# Tuning a minibinder against a DUF4890 domain-containing protein

The target was a DUF4890 domain-containing protein from Flavobacteriaceae.

Target sequence: MKKLILLAITFFAMNVCMAQDPIYQNGNDRFEKEAYKLAKEYNKKLVLSGKQFNLFQKKIEEFKIKREKIEKQYKGKEKLDMLYKLQAQETGEMRNILTQPQFRLYEEIKPKYQPLEVVE

Starting binder sequence: MSVEELKREALEIIDALLSGEMDKEAAARILKRIRRVLREFRDVLDDEDAREFYRVMKLIYNFLPPRPLNERRVRDAREVAEMAVERLGQ

Predicted starting complex, target first:
């Protein structure tokens, strides 16, 4: 039972973990890491509580995923128009996470932290 | 300073921000007091109360830059202070 069964269980567990998770986790990890870094930069100014930080980071991640989808599907003026609307939607949703003073500061600093004109 | 002394100074800073007219000289005095407590709070951030006081002072400081006084920024700093009084005074 002992050593042979233990090795088989270990081998199957490793294979199942890698086979099911790597593709989705890898894509998810990139946006999650980018959102975390951006949320940390905002936190230097916004001074978020632990709960606010988690919600803020998740919202940033959600909109990074949506942004990439737009950038892959559209070009030129149409892309810029859609990215502008997306940015406005993100800003509006932050109202539910931030206090009014924090939200006003967020709006003021967002053009520096998330410029719309990232690409040419 | 001890944690208790820092918390008392932070509350006095909040009171000063809420109770007086805010001209350039008053803001400069408040900013100087905030910078001092922020510096000292960093040495005691393992204390949970000290972390909450630090966050409040940091946010107020971020609204009152040494630039020309902005009435909206002062109003926002006072709003932060008013909300903090409810939490920290409990």
């Amino acid at each position: 039972m002992k050593k042979l069964i233990l090795l088989a269980i270990t081998f199957f567990a490793m294979n199942v973990c890698m086979a099911q998770d790597p593709i989705y986790q890898n894509g998810n990890d990139r946006f999650e890491k980018e959102a975390y870094k951006l949320a940390k930069e905002y936190n230097k100014k916004l001074v978020l509580s632990g709960k606010q930080f988690n919600l803020f980071q998740k919202k940033i991640e959600e909109f990074k995923i949506k942004r990439e989808k737009i950038e892959k599907q559209y070009k030129g003026k149409e892309k810029l128009d859609m990215l502008y609307k997306l940015q406005a939607q993100e800003t509006g949703e932050m109202r539910n996470i931030l206090t009014q003073p924090q939200f006003r500061l967020y709006e003021e600093i967002k053009p520096k932290y998330q410029p719309l004109e990232v690409v040419e | 300073m001890s944690v208790e002394e820092l918390k008392r100074e932070a509350l006095e800073i909040i009171d000063a921000l809420l109770s007086g007219e805010m001209d350039k000289e008053a803001a400069a005095r408040i900013l100087k007091r905030i910078r001092r407590v922020l510096r000292e709070f960093r040495d005691v951030l393992d204390d949970e109360d000290a972390r909450e006081f630090y966050r409040v002072m940091k946010l107020i400081y971020n609204f009152l830059p040494p630039r020309p006084l902005n009435e909206r920024r002062v109003r926002d700093a006072r709003e932060v202070a008013e909300m903090a009084v409810e939490r920290l005074g409990q």

Every structure and binding outcome here is a computational prediction, and none comes from an assay.

## The helical faces around target Pro101 and Val47

We began with the starting design as the template, the best design so far against which each mutant was compared. E79D came out behind in the prediction. Glu79, on the binder's helix 4, had rested against target Pro101 and formed a salt bridge with target Arg104. The mutant could not be placed reliably on the target, so its contacts were unknown. Aspartate keeps the charge but is one methylene shorter, which suggested that reach mattered here.

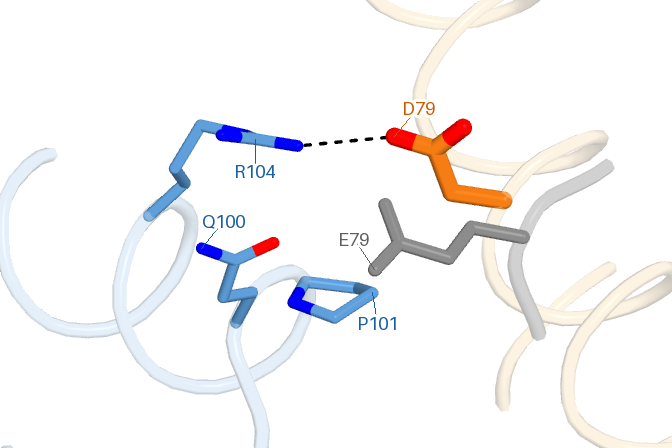
E79D near target Gln100, Pro101 and Arg104, with the old side chain in gray, the new one in orange and target residues in blue. Only one of the repeated predictions is pictured each time, with dashes for its possible hydrogen bonds; the description keeps to bonds found in a majority of the models.

Over on helix 3, L59F was predicted to destabilize the complex severely. Binder Leu59 had nestled against target Leu46 and Val47, a natural pairing of aliphatic side chains. With phenylalanine, no dependable binding arrangement emerged. The ring is hydrophobic too, but it is larger and flat, and probably suited this spot poorly.

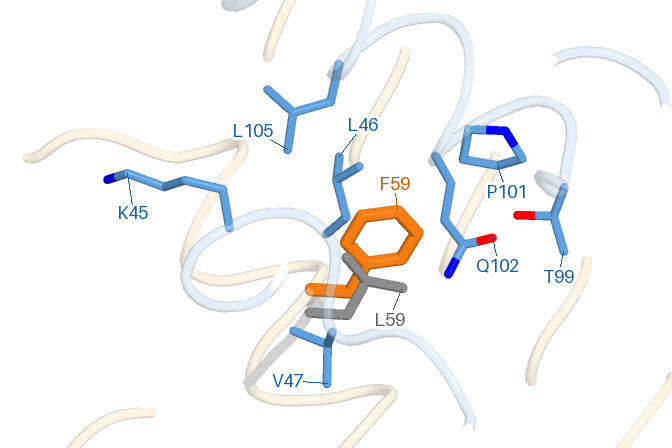
L59F with surrounding target residues, including Leu46, Val47 and Gln102.

For D76Y, the predicted effect was negative. Asp76, on binder helix 4, had both leaned on target Arg104 and paired with its charge. Tyrosine can stack against an arginine, but it cannot supply a salt bridge, and the mutant's position on the target was uncertain. The missing charge was a plausible cause, as was the added bulk.

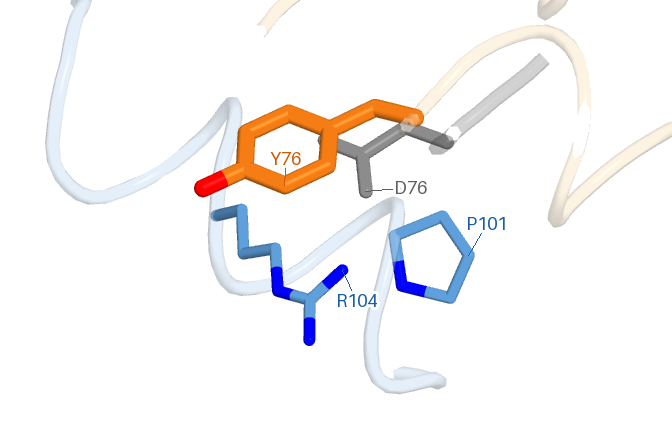
D76Y beside target Pro101 and Arg104.

One helical turn along, V80W fell far behind in the prediction. Binder Val80 had laid its small, branched side chain against the ring of target Pro101. The tryptophan mutant gave no trustworthy model of the complex. Where a valine already reaches the target, there may simply be no room for an indole.

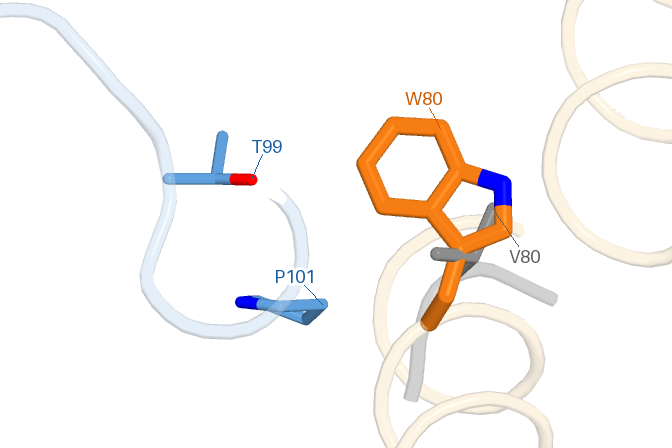
V80W near target Thr99 and Pro101.

The double mutant F63Y/E79F was predicted to be strongly deleterious. In the template, Phe63 of helix 3 covered target Pro101 and Leu105, while Glu79 touched Pro101 and paired with Arg104. The mutant had no well-defined placement. One change brought a hydroxyl to a nonpolar contact and the other replaced an acid with a ring, so either could have been responsible.

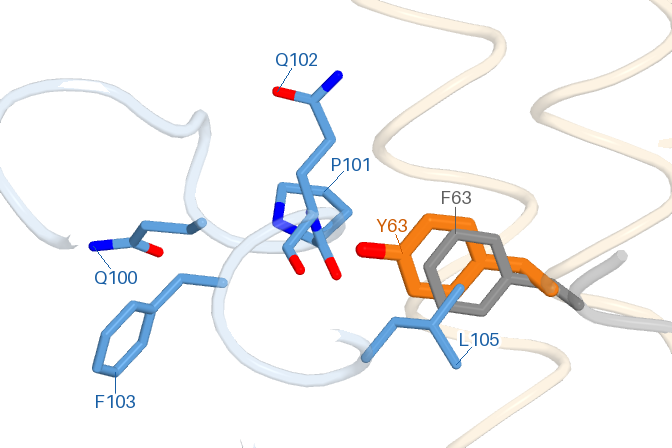
F63Y near target Pro101, Gln102 and Leu105, with the mutant laid onto the template's pose.

## Helix 3 at target Leu46 and Val47

R55Y/L59F proved far inferior by the score. Binder Arg55 had lain against target Val47, next to Leu59 on Leu46 and Val47, and with two aromatic rings in their place the binding mode was unresolved. Remember that L59F had already been very costly alone, so this pair told us little about tyrosine at position 55.

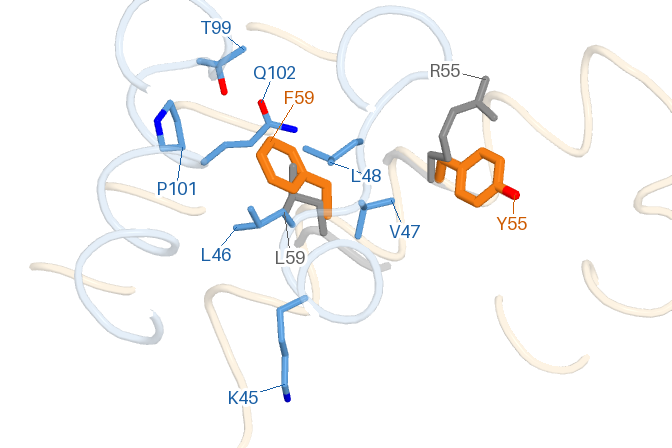
R55Y/L59F near target Leu46, Val47 and Leu48, with the mutant laid onto the template's pose.

What about a smaller residue? L59A had a large negative predicted effect. Alanine retains only a methyl group where leucine had reached target Leu46 and Val47, and the modelled complex was again unreliable. Alanine favors helices, so lost hydrophobic contact seemed a likelier explanation than a disturbed backbone.

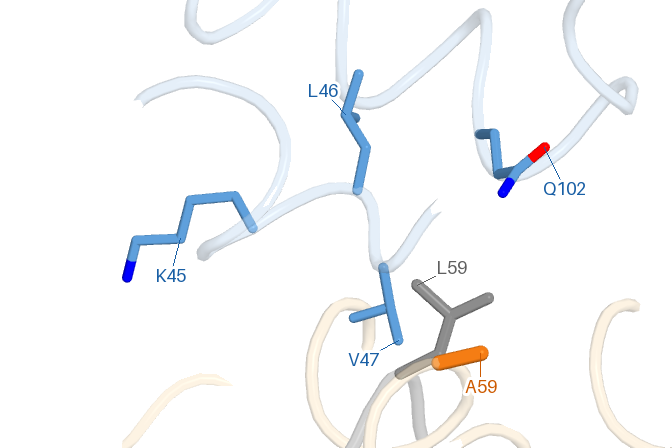
L59A near target Lys45, Leu46 and Val47, with the mutant laid onto the template's pose.

R55K came out far behind in the prediction. The only target contact of binder Arg55 had been with Val47, and the lysine mutant could not be positioned with any certainty. Both residues are long and positively charged, so charge alone was evidently not enough. Arginine's broad, flat tip might cover the valine better, but the contacts did not explain so large an effect.

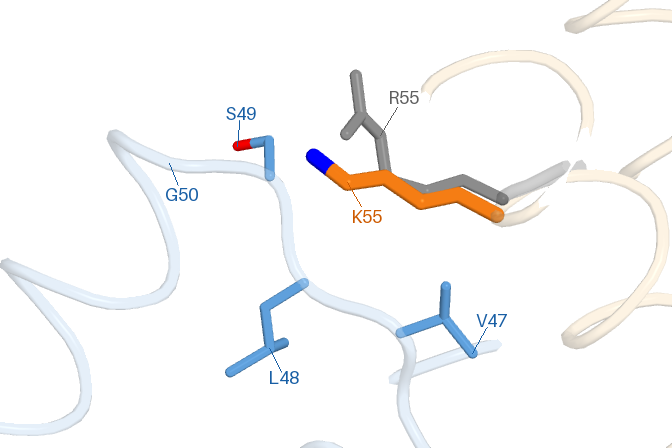
R55K beside target Val47, Leu48, Ser49 and Gly50.

Back at position 59, L59I was predicted to be deleterious. Isoleucine has the same atoms as leucine but branches closer to the backbone, so it would present a different shape to target Leu46 and Val47. No firm model showed whether it still met them. The penalty was milder than with phenylalanine or alanine, perhaps because the volume was preserved.

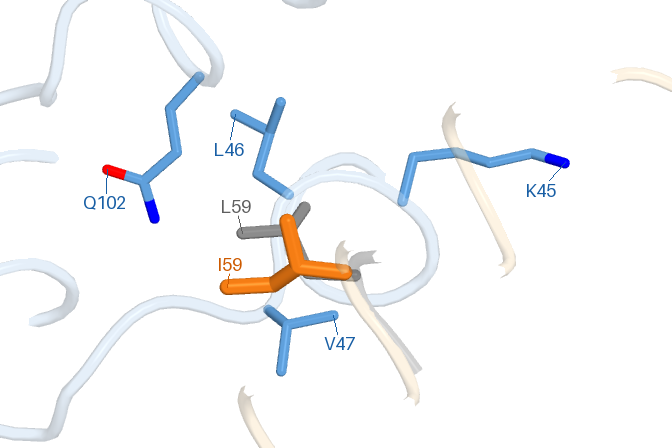
L59I near target Lys45, Leu46, Val47 and Gln102.

With L59V, the prediction was for a much less stable complex. Valine shares isoleucine's early branch and is also a carbon short of the leucine that had touched target Leu46 and Val47. Its placement, too, remained in doubt. Taken together, the four replacements suggested that this site depended on both the size and the shape of leucine.

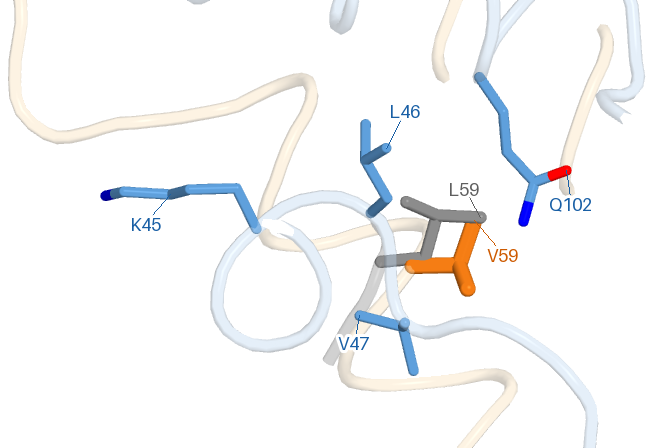
L59V near target Leu46, Val47 and Gln102, with the mutant laid onto the template's pose.

## The N-terminus and the edges of the interface

M1P came out ahead in the prediction and became the new template. This position lies in a loop at the very start of the binder, and neither methionine nor proline kept any consistent contact with the target. Proline restricts the backbone and might have steadied the beginning of the chain, but the contacts offered no explanation for the gain.

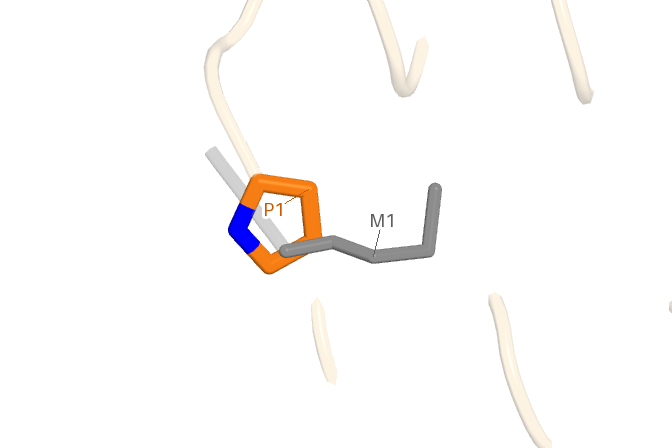
M1P, with no target residue close enough to be drawn.

On that background, M83Q had a negative predicted effect and was set aside. In the new template, Met83 of helix 4 lay across target Thr99 and Pro101. Glutamine only grazed Thr99 and no longer reached the proline. The two side chains are similar in length, so the likely difference was chemical: a flexible thioether settles onto nonpolar surface, whereas an amide prefers water or a hydrogen-bonding partner.

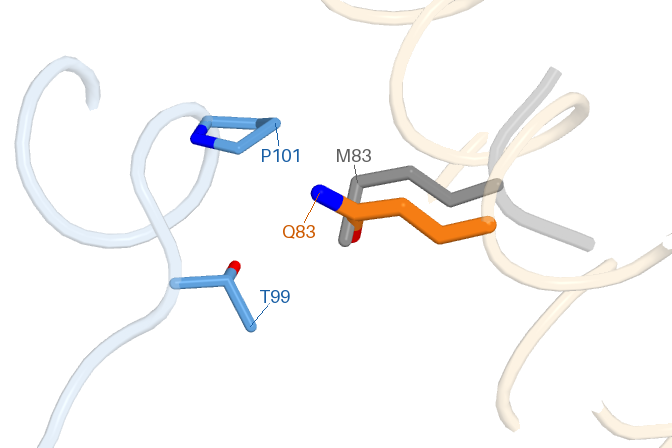
M83Q beside target Thr99 and Pro101.

F63L was predicted to stabilize the complex substantially, and it joined M1P in the template. Binder Phe63 had touched both Pro101 and Leu105 of the target, while leucine touched only Leu105. Binder Leu59 also slipped out of contact with target Leu46. Notice that the prediction improved even as contacts disappeared. A smaller, more adaptable side chain may have let the helices seat more comfortably, though the contacts themselves did not establish that.

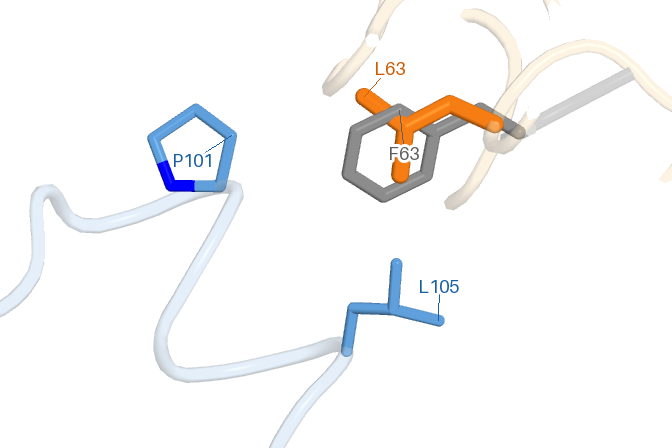
F63L beside target Pro101 and Leu105.

P65K/N70K was predicted to be beneficial, and both changes were carried forward. Binder position 65, in helix 3, had no lasting target contact as either proline or lysine. In the loop that follows, Asn70 had none either, but Lys70 brushed target Glu108. Elsewhere, binder Leu59 regained target Leu46, while binder Asn62 stopped packing against target Lys45 and binder Asp76 lost a contact it had picked up with Pro101.

A positive charge near Glu108 could have helped, and so could removing a proline from a helix. Since the two changes arrived together, neither could be given the credit.

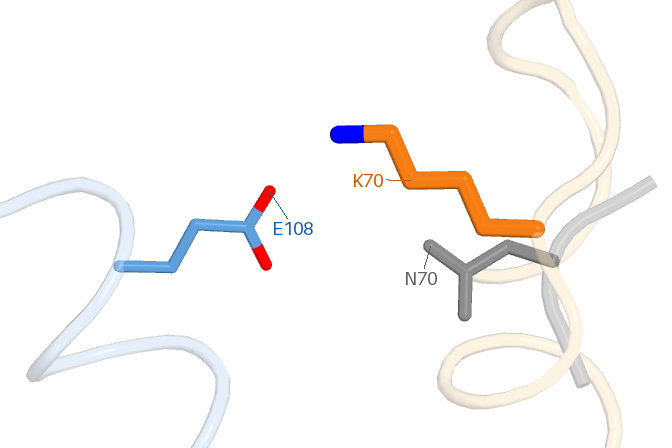
N70K near target Glu108.

## Helix 4 along target Pro101, Arg104 and Glu108

R73E/E79M was inferior by the score, and the template stood. Binder Arg73 had formed a salt bridge with target Glu108, and the change put two negative charges close together instead. Met79 still touched target Pro101 and added Gln100, but gave up the salt bridge that Glu79 had made with Arg104. Around them, binder Asp76 regained Pro101, Met83 lost it, and Leu59 lost target Leu46.

The new packing apparently did not make up for two missing ion pairs and a likely repulsion, although the cost could not be divided between the changes.

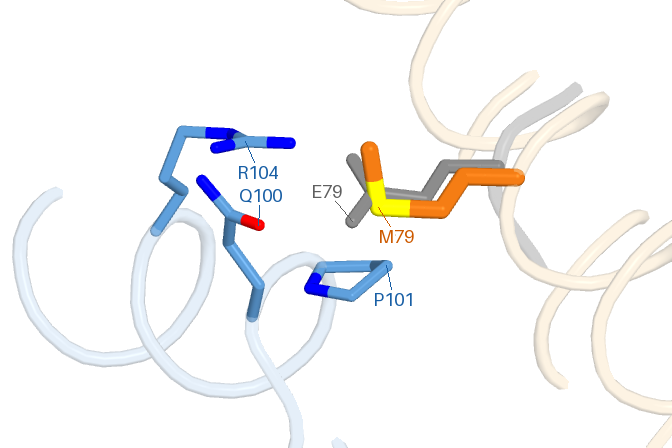
E79M near target Gln100, Pro101 and Arg104.

V80L was predicted to destabilize the complex considerably. Leucine sat against target Pro101 just as valine had, so the contact itself did not account for the drop. Together with the tryptophan mutant, though, it suggested a tight space in which even one extra carbon was hard to accommodate.

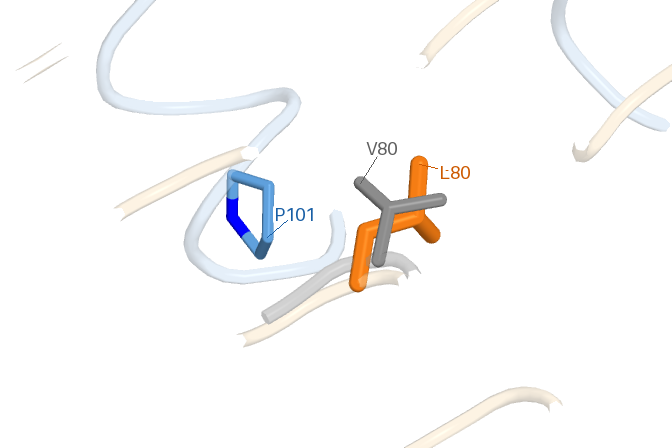
V80L against target Pro101.

V80T was predicted to be about neutral, and the template kept its valine. Threonine made only a glancing contact with target Pro101, while binder Asp76 came back into touch with that residue. Threonine has nearly the shape of valine, with a hydroxyl in place of one methyl. Position 80 therefore seemed more sensitive to size than to a little polarity.

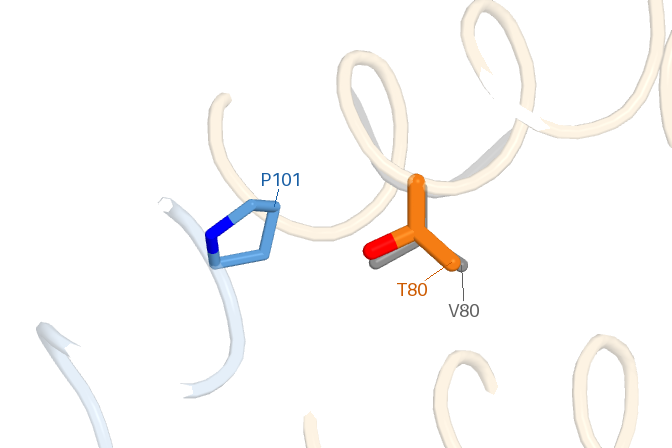
V80T against target Pro101.

## The whole interface

The best design was M1P/F63L/P65K/N70K. It came out far ahead of the starting design in the prediction, and its interface was modelled with confidence.

Final binder sequence: PSVEELKREALEIIDALLSGEMDKEAAARILKRIRRVLREFRDVLDDEDAREFYRVMKLIYNLLKPRPLKERRVRDAREVAEMAVERLGQ

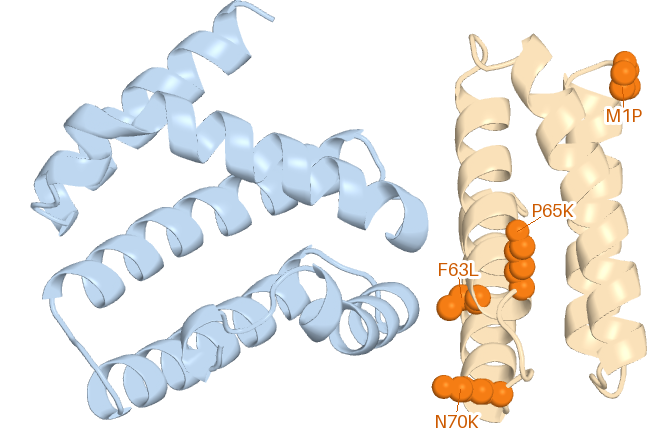
The whole final complex, with the target in pale blue, the binder in pale orange and the side chains that differ from the start as orange spheres.

So what did this target want? On binder helix 3, the predictions favored leucine at position 59, against target Leu46 and Val47, and arginine at 55, which in the final model lay on Val47 and Ser49. They also favored leucine over phenylalanine at 63, against target Leu105. Binder Lys58 rested on Val47, and Asn62 hydrogen-bonded to the backbone of target Lys44 and Lys45, but neither was varied.

On helix 4, the predictions favored complementary charges around a snug nonpolar contact. Binder Asp76 and Glu79 paired with target Arg104, and Arg73 with target Glu108, although position 73 was never changed alone. A small side chain at 80, valine or threonine, suited target Pro101, and methionine at 83 covered Thr99 and Pro101. Outside this core, proline at 1 and the lysine pair at 65 and 70 were favored for less certain reasons.

The predictions argued against resizing or reshaping Leu59, enlarging Val80, replacing Met83 with glutamine, and shortening or removing the acids that faced Arg104. Every mutant that introduced an aromatic residue came out behind, and even a swap as mild as lysine for Arg55 was predicted to be costly.